How does a binder grip a surface where greasy side chains lie among charges of both signs? That was the problem posed by this site on an RNA-binding S4 domain-containing protein from Sphingobium, whose strands and loops mixed leucine and valine with arginine, lysine and glutamate.

Here is the target: MADSAPAGNHGPSLRIDKFLWFARLAKSRSMAQKMAEDGHIRLNGRRIERAHSPVRAGDLITFPHPSGVRVVRVVQLPGRRGPAPEAQTCYEELKLGN

And the starting nanobody: ELQLVESGGGLVQAGGSLTVSCAASGRTSDIILMAWSRQAPGKERELVAGITAGGFTFYADTVKGRFTISRDNAKNTLYLQMNSLKPEDTAMYYCAAVDRSRRRGGSLEPYWGQGTQVTVSG

Predicted complex (target, then binder):
């Protein structure tokens, strides 16, 4: 469904630094905080500069990785940093490059 | 099935401009994102720009300020306007579309076009 309505600001959210850390997309909470505060993260296309920026299911996050730039779509918000299989259920990766 | 056909590539002098297009046909209702990626000889394919179904855009740092991605929903066509072109922009440019229903493992697998060559001389 190509829906023209944007994802709203409704529903639960999680700070982006916690999301990246809990979802195992950053190796530490402090690395996630630095990525956000240094302006290396885009949320739905907008560059963010604050580690507490809210993330919601359906959001698209673009961020740096040693193998290049990664693009993920948030599926659900984790409540903790669990094992890798649990963390992987929280997002879908978009393979748009190497 | 979704098909993507790029066009508009060519030879352009450094400092010049070029627009490439990507016509999408077939089933387009589940597309959540479209993007341009490029691959220069001897290099890995890299993301250039993307646009979500909701209209949010994002760009690689190397093209920000020079390239503009846009979409014409009525024509199901994706555009990349490239200004201030540099020799390092020389690459095969590929259109990608991500369909929410096309999954493999924990990833959404994009549809890809055949590419259109952009060559920047000078």
């Amino acid at each position: 469904m190509a829906d023209s309505a944007p994802a709203g600001n409704h529903g639960p959210s999680l700070r982006i630094d916690k999301f990246l850390w809990f979802a195992r997309l950053a190796k530490s909470r402090s690395m996630a905080q630095k990525m956000a505060e240094d302006g290396h993260i885009r949320l739905n296309g907008r560059r963010i500069e604050r580690a507490h920026s809210p993330v919601r299911a359906g959001d698209l996050i673009t961020f740096p990785h040693p193998s290049g730039v990664r693009v993920v779509r948030v599926v659900q918000l984790p409540g903790r940093r669990g094992p890798a299989p649990e963390a992987q259920t929280c997002y879908e990766e978009l393979k748009l490059g190497n | 099935e979704l098909q993507l056909v790029e066009s508009g590539g060519g030879l352009v002098q450094a400092g010049g401009s070029l627009t490439v297009s990507c016509a999408a046909s077939g089933r387009t209702s589940d597309i959540i994102l479209m993007a341009w990626s490029r691959q220069a000889p001897g290099k890995e394919r890299e993301l250039v720009a993307g646009i979500t179904a909701g209209g949010f855009t994002f760009y690689a740092d190397t093209v920000k300020g020079r390239f503009t991605i846009s979409r014409d929903n009525a024509k199901n066509t994706l555009y990349l306007q490239m200004n201030s072109l540099k020799p390092e922009d020389t690459a095969m440019y590929y259109c990608a579309a991500v369909d929410r229903s096309r999954r493999r493992g924990g990833s959404l697998e994009p549809y890809w076009g055949q590419g259109t060559q952009v060559t920047v001389s000078g």

Structures and outcomes alike were computed, not measured, with binding predicted from a model's assessment of the interface. Residues were numbered sequentially along each chain, not by an antibody scheme. Each candidate was made from, and compared with, the best design so far, its parent.

## Candidate 1: S107I

We begin in the binder's CDR3, where S107I replaced a serine that grazed target Glu93 and Lys95. The candidate outperformed the start in silico and became the parent. Isoleucine touched those residues just as lightly, but binder Gly106 gained a backbone hydrogen bond to Glu93, while binder Leu108 and Pro110 settled against target Arg73 and Lys95, respectively. The branched side chain may have favored an extended backbone.

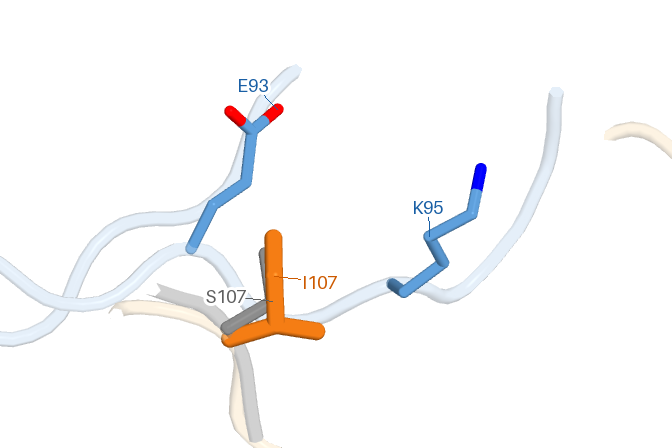
S107I beside target Glu93 and Lys95, with the old side chain gray, the new one orange and target residues blue. Only one of the repeated predictions is pictured each time, with dashes for its possible hydrogen bonds; the text goes by what most predictions agree on, which may be fewer bonds.

## Candidate 2: L108W

Next door, L108W enlarged a leucine that lay against target Arg73, Glu92 and Leu94 and paired backbones with Glu93. This was expected to reduce affinity sharply. The model could not place the binder reliably, perhaps because the indole was too bulky.

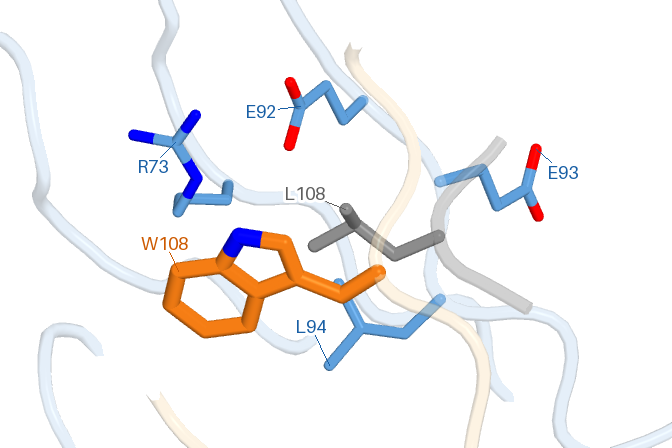
L108W with target Arg73, Glu92, Glu93 and Leu94.

## Candidate 3: L33A

In CDR1, L33A trimmed a leucine resting on target Leu94. The edit was expected to enhance affinity and was kept. Alanine only brushed Leu94, and binder Leu108 left target Arg73, but binder Phe58 reached target Leu96 and binder Arg100 formed a salt bridge with target Glu92. Less bulk may have let the surfaces settle differently.

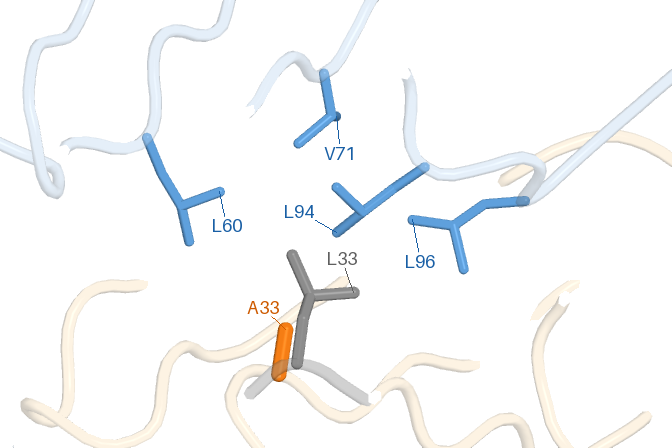
L33A with target Leu60, Val71, Leu94 and Leu96.

## Candidate 4: F56G

F56G removed a CDR2 ring that leaned on target Asn44 and Gly45. In silico, the candidate outperformed its parent by a wide margin and replaced it. Glycine hardly met that loop. Binder Phe58 lost target Leu96, and binder Lys64 no longer sat near the like-charged target Arg42. Possibly the polar loop left little room for a side chain, or CDR2 benefited from glycine's flexibility.

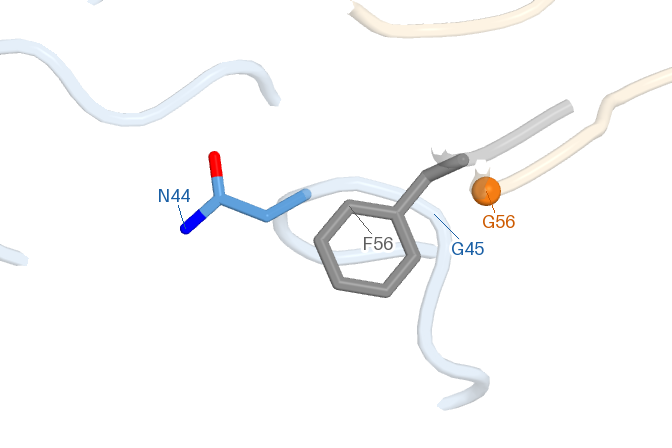
F56G beside target Asn44 and Gly45.

## Candidate 5: V98D

V98D put an acid in place of a CDR3 valine nestled against target Leu94. Predicted affinity fell steeply, and no dependable binding pose emerged. Burying a carboxylate against leucine would probably cost hydration without offering a polar partner.

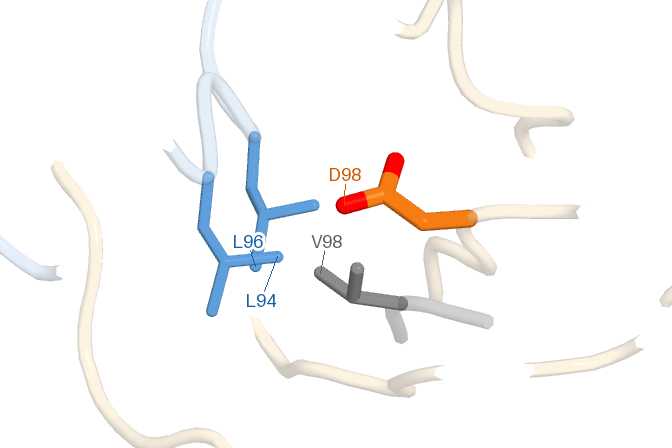
V98D with target Leu94 and Leu96.

## Candidate 6: I107E

Binder Ile107 by now rested against target Lys95, and I107E gave it the opposite charge to that lysine. The candidate underperformed badly in silico. Glutamate kept the contact and added a salt bridge, but binder Arg100 lost its bridge to target Glu92, and binder Arg103 approached the like-charged target Arg73. One new ion pair apparently could not pay for a rearranged loop.

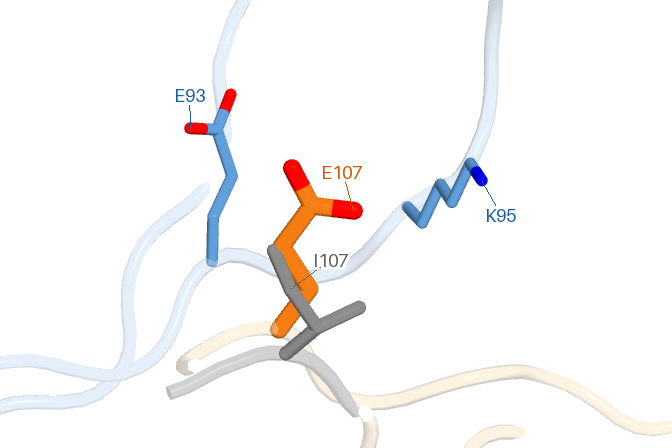
I107E beside target Glu93 and Lys95.

## Candidate 7: G56E

G56E returned a side chain to the binder glycine that skimmed target Asn44 and Gly45. It was expected to reduce affinity. Glutamate pressed on Asn44, and binder Lys64 was again near target Arg42. As with phenylalanine, more contact here seemed to bring a less favorable arrangement.

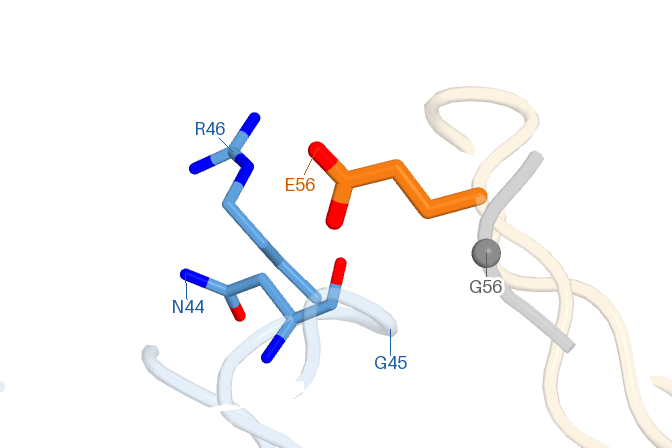
G56E with target Asn44, Gly45 and Arg46.

## Candidate 8: A35V

A35V added two methyl groups to a CDR1 alanine seated on target Leu96. A large loss of affinity was predicted. Valine merely grazed target Leu94, and the binder's framework lost Ser37's hydrogen bond to Leu96, along with the contacts of Glu44 and Arg45 with target Asn98. The extra bulk probably displaced the target's tail.

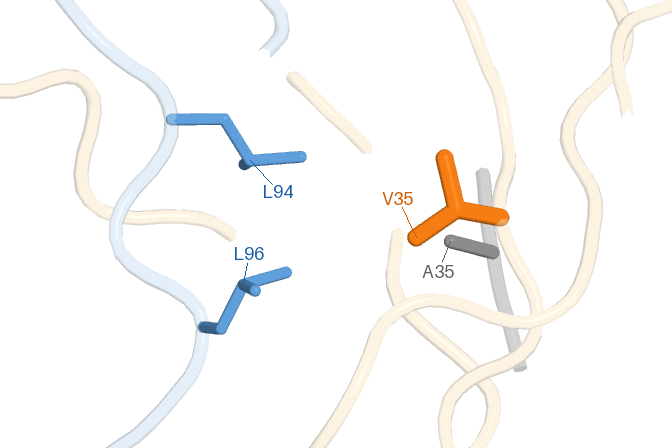
A35V beside target Leu94 and Leu96.

## Candidate 9: I107G

I107G stripped away the binder side chain lying on target Lys95. This candidate underperformed in silico. Glycine made only glancing contacts, and although binder Arg104 gained a backbone hydrogen bond to Lys95, binder Leu108 came off target Leu94. That fitted the idea that isoleucine steadied the loop.

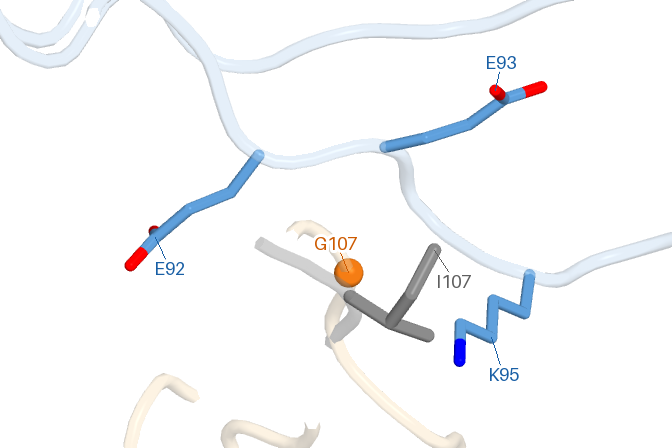
I107G with target Glu92, Glu93 and Lys95.

## Candidate 10: A96D

At the base of CDR3, A96D changed an alanine in faint contact with target Leu96. The edit was expected to reduce affinity greatly. The model found no convincing pose, plausibly because a larger, charged group intruded on that leucine's nonpolar surroundings.

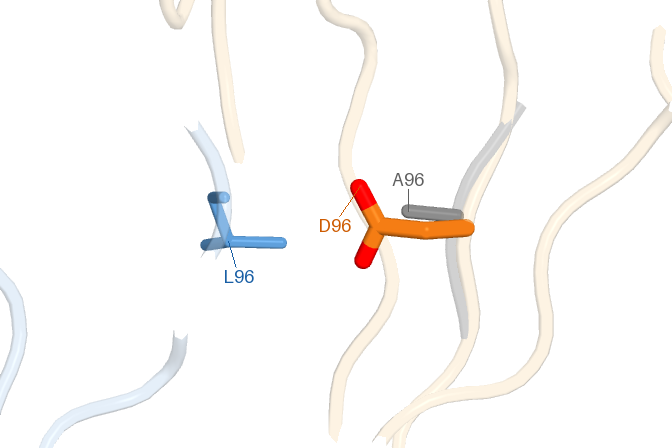
A96D laid onto the parent's pose, beside target Leu96.

## Candidate 11: R103E

R103E reversed the charge of a CDR3 arginine that touched target Glu92 and formed a salt bridge with it. Predicted affinity was essentially unchanged, and the parent stayed. Glutamate still lay against Glu92 despite their like charges, while binder Glu109 gained packing with target Lys95. The bridge may have been worth little, or the new contact compensated.

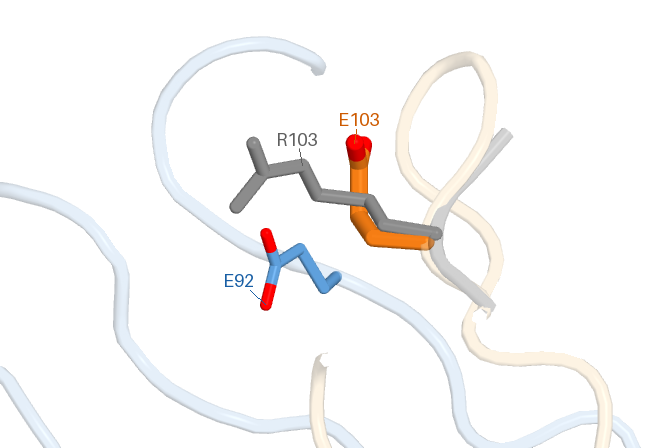
R103E beside target Glu92.

## Candidate 12: L108I

L108I moved the branch point of the binder leucine that contacted target Glu92 and Leu94 and shared backbone hydrogen bonds with Glu93 and Lys95. In silico, the isomer underperformed. The backbone bonds survived, but packing against Leu94 went, as did binder Arg100's bridge to Glu92. Shape seemed to matter as well as hydrophobicity.

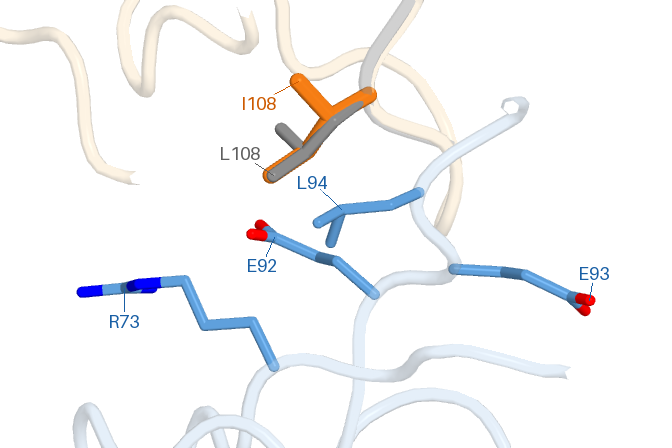
L108I with target Arg73, Glu92, Glu93 and Leu94.

## Candidate 13: F58N

In CDR2, F58N exchanged a ring lying across target Thr62 and Val71 for a small amide. Expected affinity dropped substantially. Asparagine contacted target Thr62 and Val69 but lost Val71, and probably covered this largely nonpolar patch poorly.

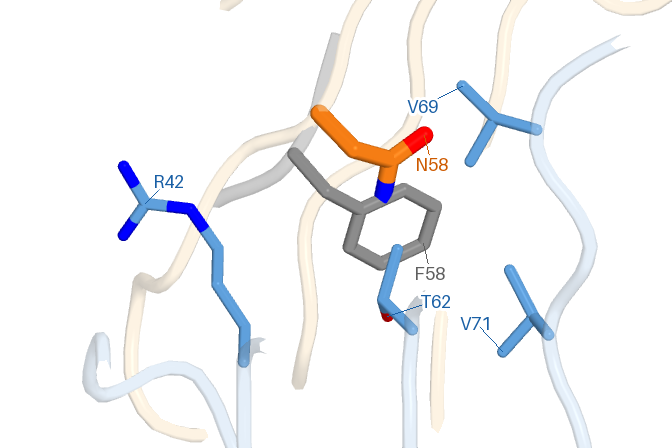
F58N with target Arg42, Thr62, Val69 and Val71.

## Candidate 14: R100N

R100N replaced a binder arginine that bridged to target Glu92 while lying against the like-charged Arg73. The edit was expected to reduce affinity. Asparagine hydrogen-bonded to Arg73 but gave up the packing and the salt bridge, which had apparently outweighed the repulsion.

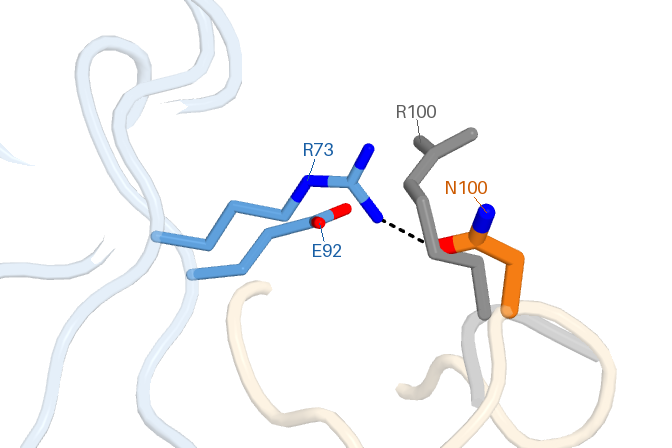
R100N beside target Arg73 and Glu92.

## Candidate 15: R104S

R104S shortened a CDR3 arginine with no lasting target contact. The candidate roughly matched the parent in silico and was not kept. Serine found no steady partner either, suggesting that this side chain contributed little.

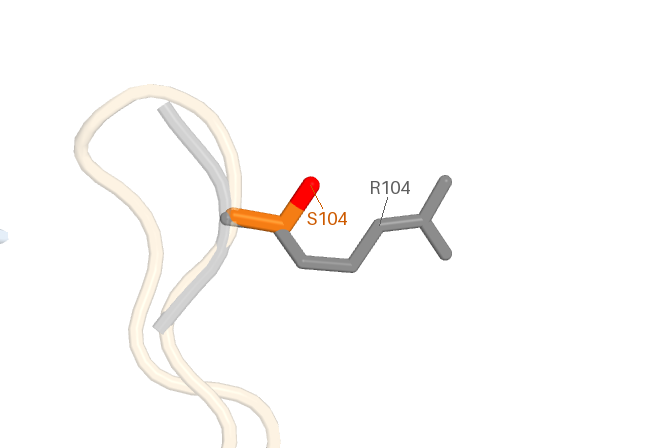
R104S, with no target residue near enough to draw.

## Candidate 16: E109D

E109D took one methylene from a binder glutamate that just reached target Lys95. Lower affinity was predicted. Aspartate kept the light contact, but binder Arg100's bridge to target Glu92 disappeared, perhaps through a shift in the loop.

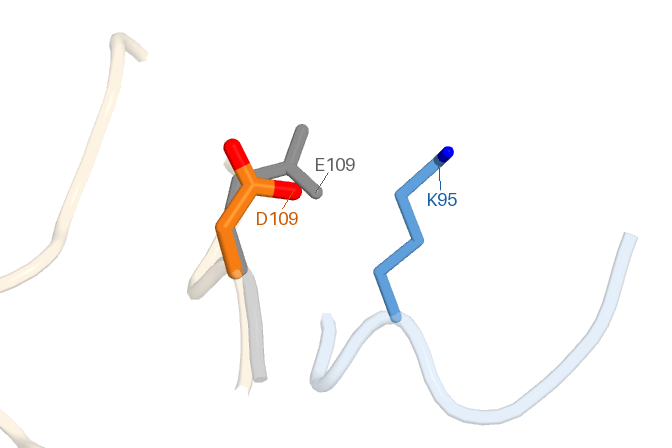
E109D beside target Lys95.

## Candidate 17: I32V

I32V shortened a CDR1 isoleucine that brushed target Leu60, Arg73 and Leu94. It underperformed the parent in silico. Valine brushed the same residues, so the contacts offered no explanation.

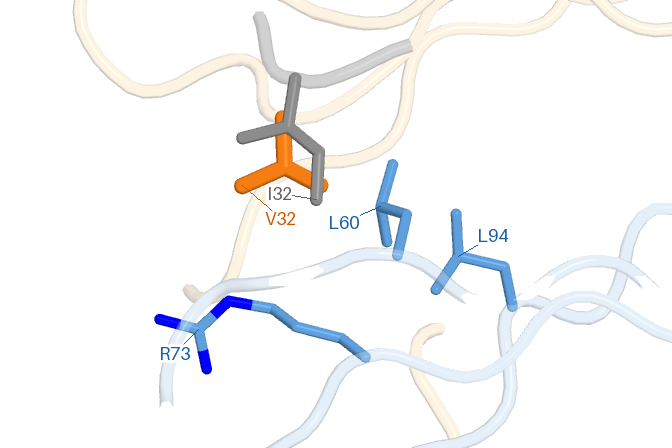
I32V with target Leu60, Arg73 and Leu94.

## Candidate 18: L108N

L108N put a polar group of similar size where the binder's leucine met target Glu92 and Leu94. This was expected to reduce affinity severely. Asparagine retained the backbone bonds and Leu94 contact but no longer lay against Glu92, and binder Arg100 lost both its salt bridge and its packing against target Arg73. Leucine's nonpolar shape may have helped organize that cluster.

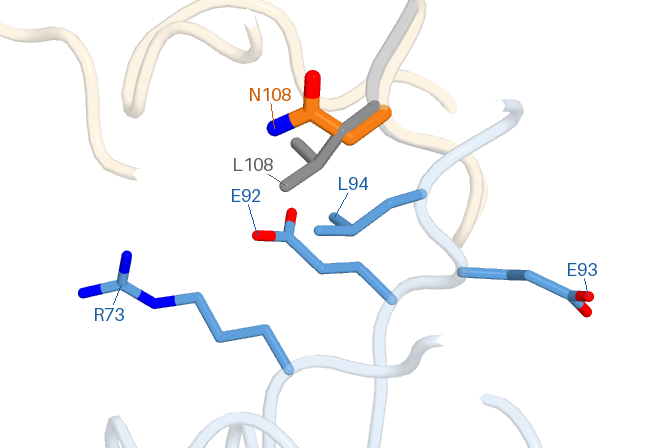
L108N with target Arg73, Glu92, Glu93 and Leu94.

## What the predictions favored

The best design in the series was candidate 4, carrying L33A/F56G/S107I, which far outperformed the start in silico and had a confidently modelled interface.

Its sequence: ELQLVESGGGLVQAGGSLTVSCAASGRTSDIIAMAWSRQAPGKERELVAGITAGGGTFYADTVKGRFTISRDNAKNTLYLQMNSLKPEDTAMYYCAAVDRSRRRGGILEPYWGQGTQVTVSG

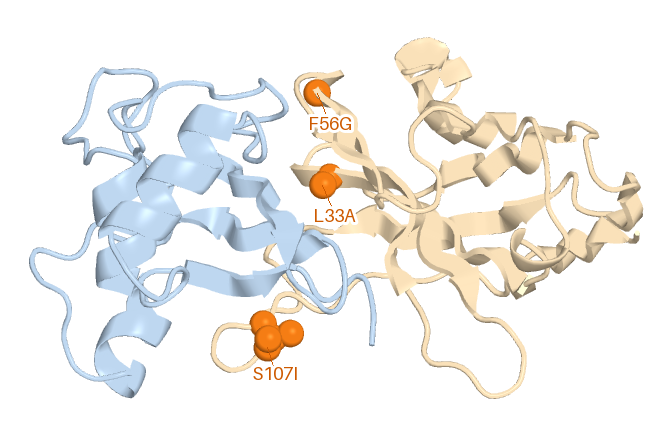
The whole final complex, with the target pale blue, the binder pale orange and side chains that differ from the start as orange spheres.

So what did this target want? The predictions favored a CDR3 that paired its backbone with target Glu93 and Lys95 through binder Gly106 and Leu108. Within that loop, they preferred isoleucine at 107, leucine specifically at 108, nonpolar Val98 against target Leu94, and Arg100 bridging to target Glu92. Binder positions 103 and 104 tolerated the edits tried.

Elsewhere on the binder, they favored aromatic Phe58 over target Thr62 and Val71, isoleucine at 32, and small residues at 33, 35 and 56. The framework took part too, with Ser37, Leu47 and Trp112 around target Leu96, and Glu44 and Arg45 against target Asn98. The predictions argued against added bulk at binder positions 35, 56 and 108, small polar replacements at 58 and 108, and acids at 96, 98 and 107, even where one offered a new salt bridge.